# Designing a minibinder for a universal stress protein

The target is a universal stress protein from Candidatus Borrarchaeum sp.

Target sequence: MYTKILVPIDGSKIALKAAGHAINMAKQMNAELVILYVAPETEDTRTRKQLFGDAALEEEIAKFSELFGKSYIKEVERICSTKDVKMHTMIIRGKPGPKIIEEAKKEDIDLIVMGRKSEMTETMQLGPAARYVAEHSKCPVLIITLSAPDFC

Starting binder sequence: QITVTPPEKPGGSIRVNIDGIELYIPGKLISSSPKMIKRLEKALKEAKNSKDPVAEIIKAVNKELEKQ

Predicted structure:
Amino acid sequence: MYTKILVPIDGSKIALKAAGHAINMAKQMNAELVILYVAPETEDTRTRKQLFGDAALEEEIAKFSELFGKSYIKEVERICSTKDVKMHTMIIRGKPGPKIIEEAKKEDIDLIVMGRKSEMTETMQLGPAARYVAEHSKCPVLIITLSAPDFC
Amino acid sequence: QITVTPPEKPGGSIRVNIDGIELYIPGKLISSSPKMIKRLEKALKEAKNSKDPVAEIIKAVNKELEKQ
């Protein structure tokens, strides 16, 4: 029985499609939805130095990442505002795969629904975050592809 | 079309493909024996004909997990 569903999002079309499926399932199963945005923390230190230069500017980059996360979460809320689904939202910083697994444990998640990857091709293997989650999850993981039907 | 694939490595996940949607079931949750694979395939075929095949397939998987 699924009572809590985790939906990692990253602003991509496929993540929004995955959120639509998760919202539909949460409605049917009377489950709570946890929407998670993981703001990338700093793997692009070289890129940040070229654009911003110092630690004070790193805080501005973090603020922009969090603002994008709020925008993406609001889009999910807008898509499903009429579904009457209990929803909890989170923004955290870190590496997506590991953070998704960490939060799934903390929140006692019993189903993860996420997109396959950014939409290069349907023939590509799982993206890095999805692969990590599929390999390390203690609950079932539903991977949504571009060919899947839209919900919401 | 539903396919159920056993894990590539011992302790890996069972993979279920449902018309381009993939479900990964951790090996800790469910046996990957040939017998269990057949049971999953049968249960999932019954669920696929429903009004909302994806949701019913997820429910069917949960039902088989509870039998473990």

All structures and binding outcomes described here come from computation, not measurement.

## The loops and second helix

Design 1 changes the starting binder, the initial parent, by Asp19→Leu and Glu66→Phe, and the pair is expected to hurt. Loop residue Asp19 grazes target Ser147, whereas leucine finds no steady partner. In the second helix, Glu66 hydrogen-bonds to the backbone of target Met1. Phenylalanine rests against Met1, but its ring cannot replace that bond. Either change could be responsible.

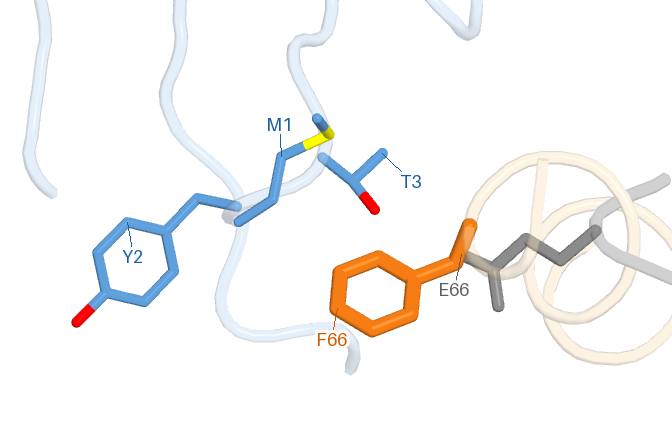
Glu66→Phe near target Met1, Tyr2 and Thr3, with the parent overlaid on the new pose; the old side chain is gray, the new one orange and target residues blue. Here and below, any dashes link polar atoms that lie close in one sampled model; the text goes by what most predictions agree on, which may be fewer bonds.

Design 2 makes one loop change, Asp52→Leu, which is expected to hurt. Aspartate hydrogen-bonds to Asn24 and Gln28 on a target helix. Leucine is similar in size but has no polar side-chain atoms, and it holds no lasting contact. Binder Ala55 now meets target Gln28, apparently too little compensation. These target amides seem to favor a hydrogen-bonding partner.

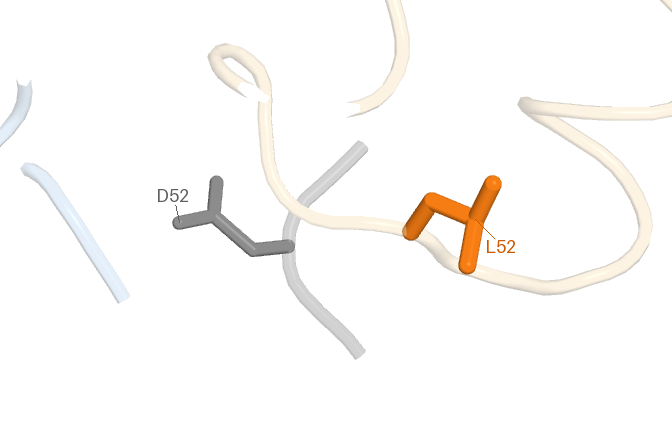
Asp52→Leu, with the parent overlaid on the new pose and no target residue near enough to draw.

Design 3 combines Glu22→Pro with Ala55→Gly and is expected to hurt badly. No reliable binding pose emerges. In the parent, Ala55 in the second helix only brushes the target, but Glu22 in the third strand forms a backbone hydrogen bond with target Ile143. Proline lacks an amide hydrogen and could disrupt this strand pairing, while glycine could loosen the helix.

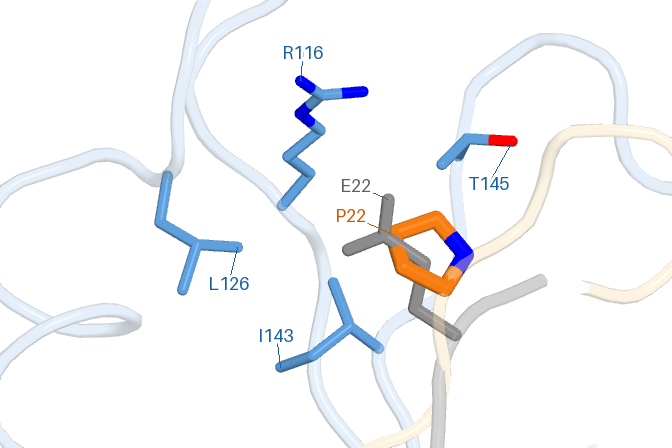
Glu22→Pro, placed on the parent's pose, near target Arg116, Leu126, Ile143 and Thr145.

In design 4, Lys59→Leu is expected to help. Both side chains lie against target Met29 from the second helix, but leucine offers this nonpolar neighbor a compact, uncharged surface, which plausibly suits it better. Elsewhere, binder Gly20 gains a backbone-to-backbone hydrogen bond with target Thr145, and binder Val54 reaches target His21. This design becomes the parent.

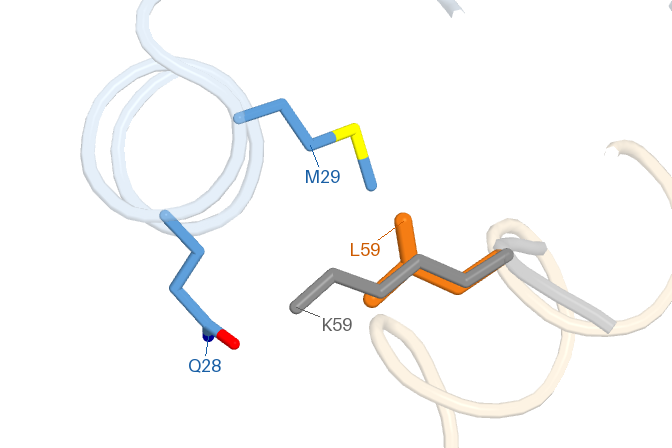
Lys59→Leu beside target Gln28 and Met29.

Design 5 carries Glu22→Asp, Asn62→Phe and Glu66→Lys, a set expected to hurt severely. The binder can no longer be placed with confidence. The parent's Glu22 forms a salt bridge with target Arg116 and lies against target Ile143, while its Asn62 and Glu66 both hydrogen-bond to the backbone of target Met1. Disturbing the strand and the helix end together may be too much, though no single change can be blamed.

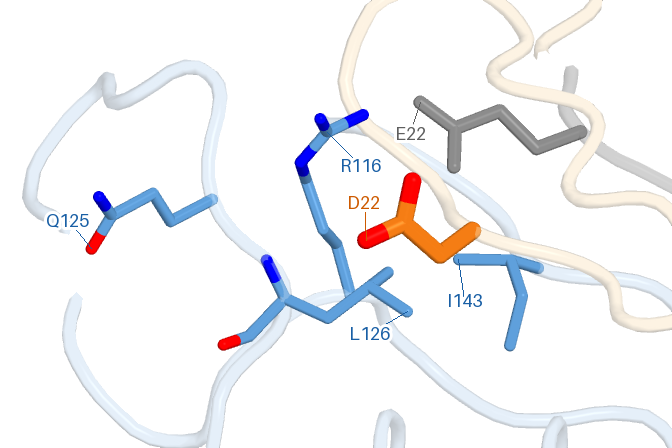
Glu22→Asp, placed on the parent's pose, near target Arg116, Gln125, Leu126 and Ile143.

## The loop after the third strand and the helix face

Design 6 introduces Leu29→Asn and Leu59→Tyr, which together are expected to hurt greatly. Loop residue Leu29 covers target Cys139 and Pro140; asparagine instead hydrogen-bonds to the backbone of target Lys138. The bulkier Tyr59 meets target Met1 rather than Met29, and binder Gly20 loses its backbone pairing with target Thr145. The new contacts apparently fail to repay these losses.

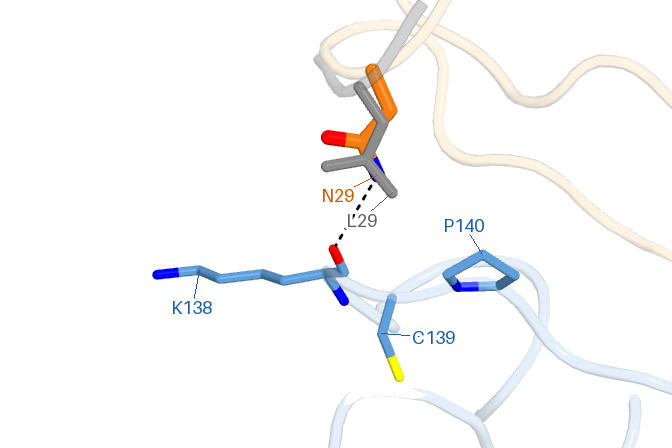
Leu29→Asn beside target Lys138, Cys139 and Pro140.

Design 7 reverses a charge with Lys28→Glu, and this is expected to hurt. The parent's lysine has no persistent target contact, whereas glutamate forms a salt bridge with target Lys138. The contacts do not explain the result, which shows that an added ion pair need not improve predicted binding.

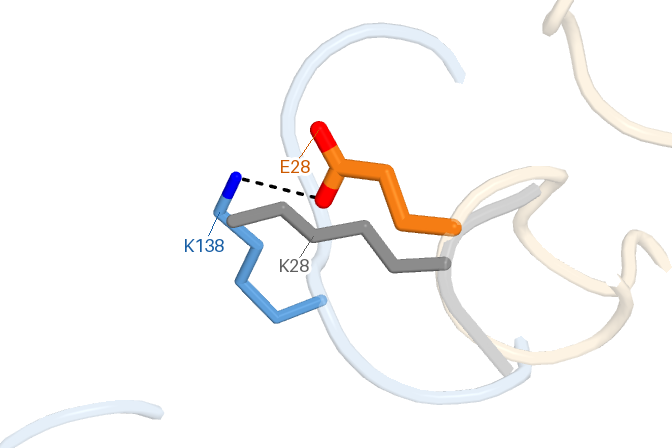
Lys28→Glu beside target Lys138.

Design 8 tests Ala55→Gly alone and is expected to make little difference. Alanine only skims target Met25, Gln28 and Met29, and glycine still skims Met29. Binder Asp52 and Val54 gain packing while binder Gly20 and Glu22 lose contacts, so the effects may cancel. The parent keeps alanine. This tolerance suggests that proline was the main problem in design 3.

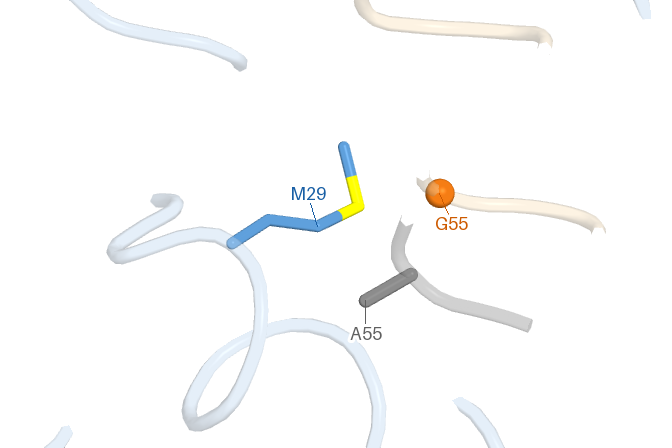
Ala55→Gly near target Met29, with the parent overlaid on the new pose.

## The third strand and the hydrophobic patch

Design 9 brings together Glu22→Tyr, Leu29→Ala and Ile58→Ala; the combination is expected to hurt. Tyr22 keeps the backbone bond to target Ile143 and touches target Thr145, but gives up the salt bridge. Ala29 no longer covers target Cys139 and Pro140. In the second helix, Ile58 fits among target Tyr2, Met25, Met29, Leu111 and Leu142, of which alanine retains only Tyr2. Lost nonpolar packing is a likely cause.

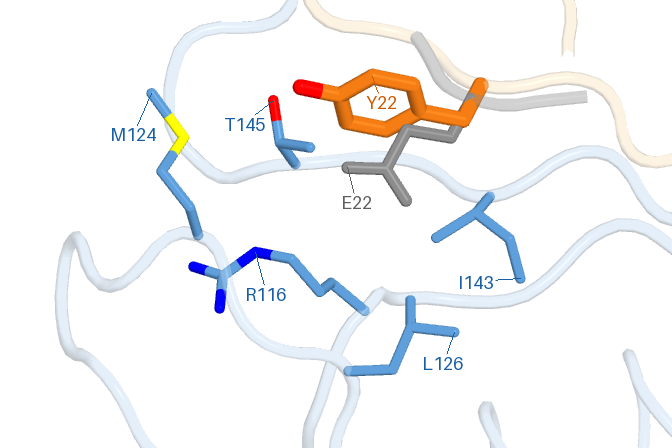
Glu22→Tyr among target Arg116, Met124, Leu126, Ile143 and Thr145.

With Leu23→Gln and Tyr24→Arg, design 10 is expected to hurt binding. In the parent's strand, Leu23 lies on target Leu142, while Tyr24 covers target Ala134 and Ile143 and pairs its backbone with target Val141. The changed binder adopts a different pose, with Gln23 against target Lys63 and Phe64 and Arg24 grazing target Glu60. The original hydrophobic pair probably helps hold the strand at its site.

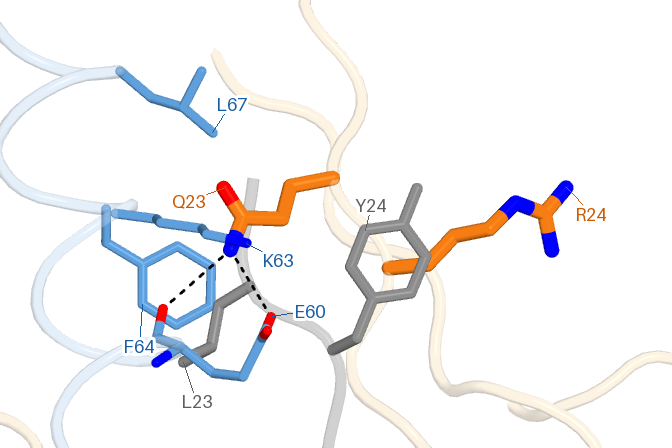
Leu23→Gln and Tyr24→Arg near target Glu60, Lys63, Phe64 and Leu67, with the parent overlaid on the new pose.

Design 11 pairs Ile21→Arg with Ile58→Leu and is expected to help. Where Ile21 touches target Leu142, the longer arginine reaches target His21, Ile144, Pro149 and Phe151. Despite its charge, arginine can pack through its methylene chain and flat guanidinium group. Leu58 keeps the backbone hydrogen bond to target Tyr2 and the packing with target Tyr2, Met29 and Leu111, and adds target Pro140. It leaves target Met25 and Leu142, which binder Val54 takes over. The pair may cover the nonpolar surface more fully, and both changes enter the parent.

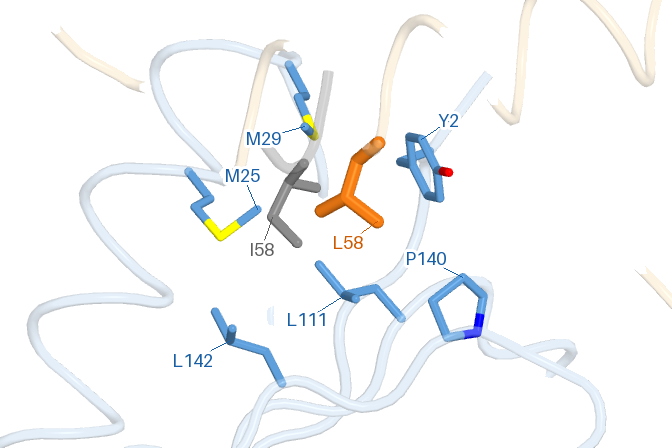
Ile58→Leu among target Tyr2, Met25, Met29, Leu111, Pro140 and Leu142.

## The rim of the interface

Design 12 makes the changes Ser13→Ile, Lys28→Glu and Val61→Ile, which are expected to hurt considerably. Ser13, in the second strand, only just reaches target Ala134, as helical Val61 does target Tyr2, and Lys28 has no regular partner. None of the replacements holds a contact. The pose shifts, breaking the salt bridge from binder Glu22 to target Arg116, among other contacts. These peripheral positions may act indirectly, through the binder's shape.

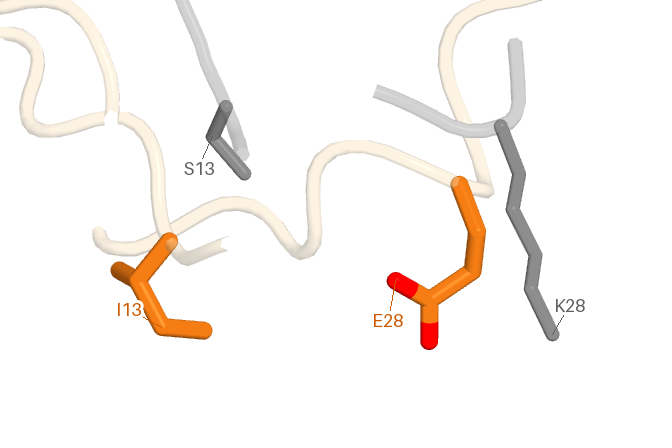
Ser13→Ile and Lys28→Glu, with the parent overlaid on the new pose and no target residue within drawing range.

In design 13, Asp19→Thr, Glu22→Arg and Asp52→Asn are together expected to help. Thr19 brushes target Ser147, Ala148 and Pro149 as aspartate does, and Asn52 preserves the hydrogen bond to target Gln28. Arg22 keeps its backbone bond to target Ile143 but loses the salt bridge. Binder Arg21 gains target Ala148, while binder Asn62 and Glu66 each lose a contact with target Met1. These contacts offer no clear explanation, although removing three negative charges may matter. All three changes are carried forward.

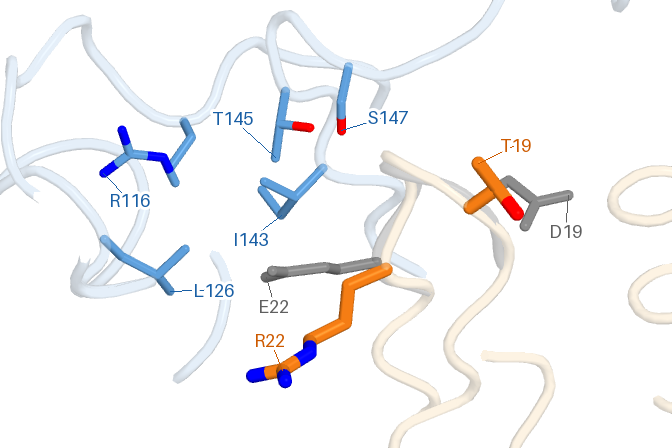
Glu22→Arg and Asp19→Thr near target Arg116, Leu126, Ile143, Thr145 and Ser147.

## The third strand and its flanking loops

Design 14 has a single change, Tyr24→Glu, expected to hurt severely. No dependable pose is found. The parent's tyrosine lies across target Leu126, Ala134 and Ile143, and glutamate would put a charge on this nonpolar patch while covering less of it. Along with design 10, this points to the ring as an anchor for the strand.

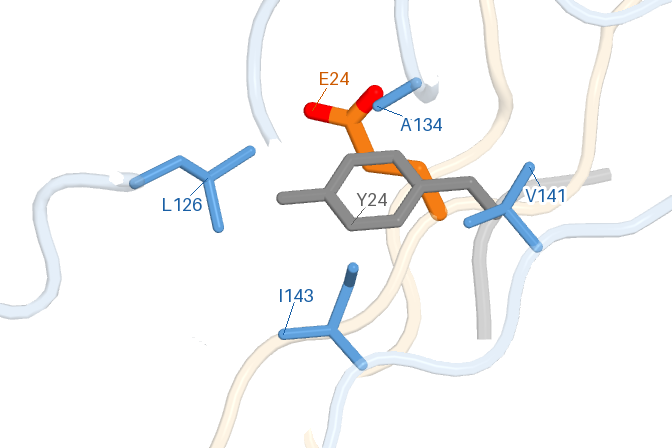
Tyr24→Glu, placed on the parent's pose, near target Leu126, Ala134, Val141 and Ile143.

Design 15 combines Thr19→Tyr, Arg21→Glu and Lys51→Arg, and is expected to hurt a great deal. Tyr19 has no stable contact, and Arg51 grazes target Phe151 just as lysine does. Glu21 hydrogen-bonds to target His21 and still meets target Ile144 and Ala148, but lacks arginine's packing against His21 and target Pro149. Binder Gly20 also loses its backbone pairing with target Thr145, so this end of the strand may be less securely held.

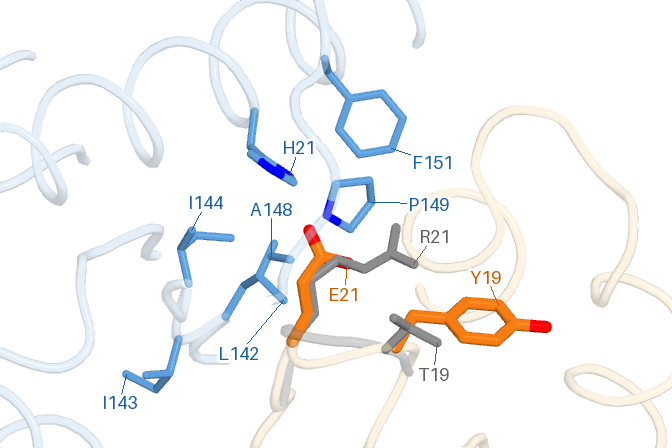
Arg21→Glu and Thr19→Tyr near target His21, Ile144, Ala148, Pro149 and Phe151.

The change in design 16, Gly20→Ser, is expected to hurt. Serine retains both backbone hydrogen bonds to target Thr145 and adds contact with target Ser147 and Ala148, but binder Arg21 loses its own contact with Ala148. Even a small side chain may crowd its neighbor here, or strain a loop conformation that glycine adopts easily.

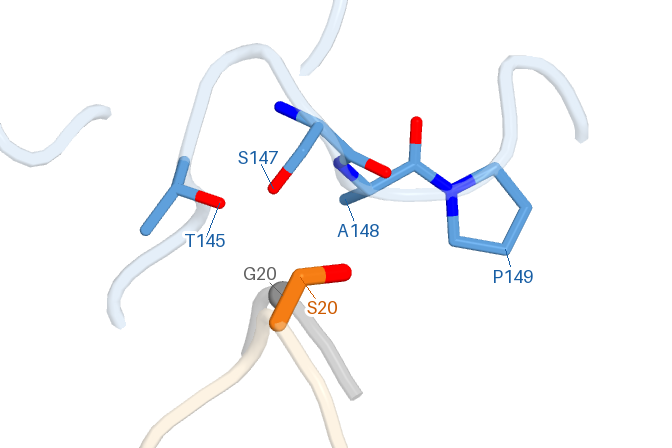
Gly20→Ser beside target Thr145, Ser147, Ala148 and Pro149.

Design 17 joins Arg22→Glu to Leu29→Gly, a pairing expected to hurt badly. Glu22 restores the salt bridge with target Arg116, but Gly29 has no side chain to replace leucine's packing against target Pro140, and it may make the loop more flexible. The two effects cannot be separated, but the recovered salt bridge does not rescue the design.

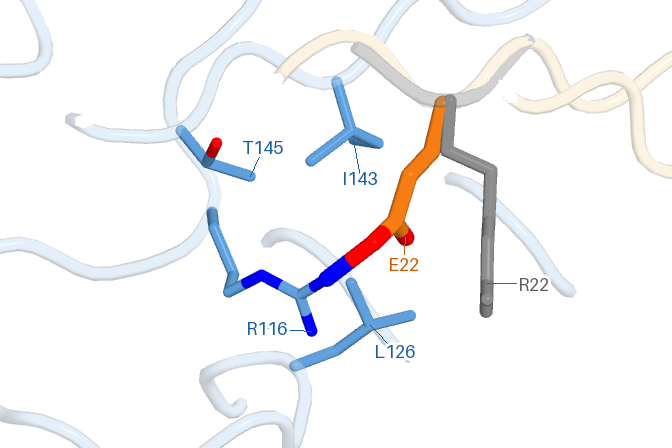
Arg22→Glu near target Arg116, Leu126, Ile143 and Thr145.

## The whole interface

Design 13 is the best overall and is predicted to be a large improvement on the start, with a confidently modelled interface. It carries Asp19→Thr, Ile21→Arg, Glu22→Arg, Asp52→Asn, Ile58→Leu and Lys59→Leu.

Final binder sequence: QITVTPPEKPGGSIRVNITGRRLYIPGKLISSSPKMIKRLEKALKEAKNSKNPVAEILLAVNKELEKQ

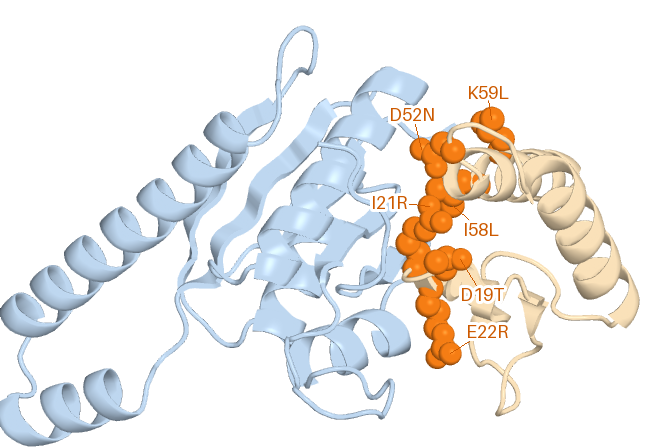
The final complex, with the target pale blue, the binder pale orange and side chains that differ from the start as orange spheres.

The predictions favor a binder that pairs its backbone with target Val141, Ile143 and Thr145, here through binder positions 24, 22 and 20. Along this binder stretch they favor glycine at 20, a long side chain such as arginine at 21, leucine at 23 and especially tyrosine at 24. At 22, the backbone bond appears more important than a salt bridge.

Around the strand, they favor leucines at binder positions 29, 58 and 59, which between them cover target Tyr2, Met29, Leu111 and Pro140. Polar side chains belong at binder position 52, facing target Gln28, and probably at 62, facing the backbone of target Met1. The preferences at binder positions 21, 22, 23, 29, 58 and 62 rest on combined changes and are less certain.

The predictions disfavor proline in the pairing strand, a charge in place of binder Tyr24, trimming the hydrophobic side chains at binder positions 29 and 58, and replacing hydrogen-bonding residues with nonpolar ones. They reward a well-paired strand with nonpolar packing on both sides more consistently than an extra salt bridge.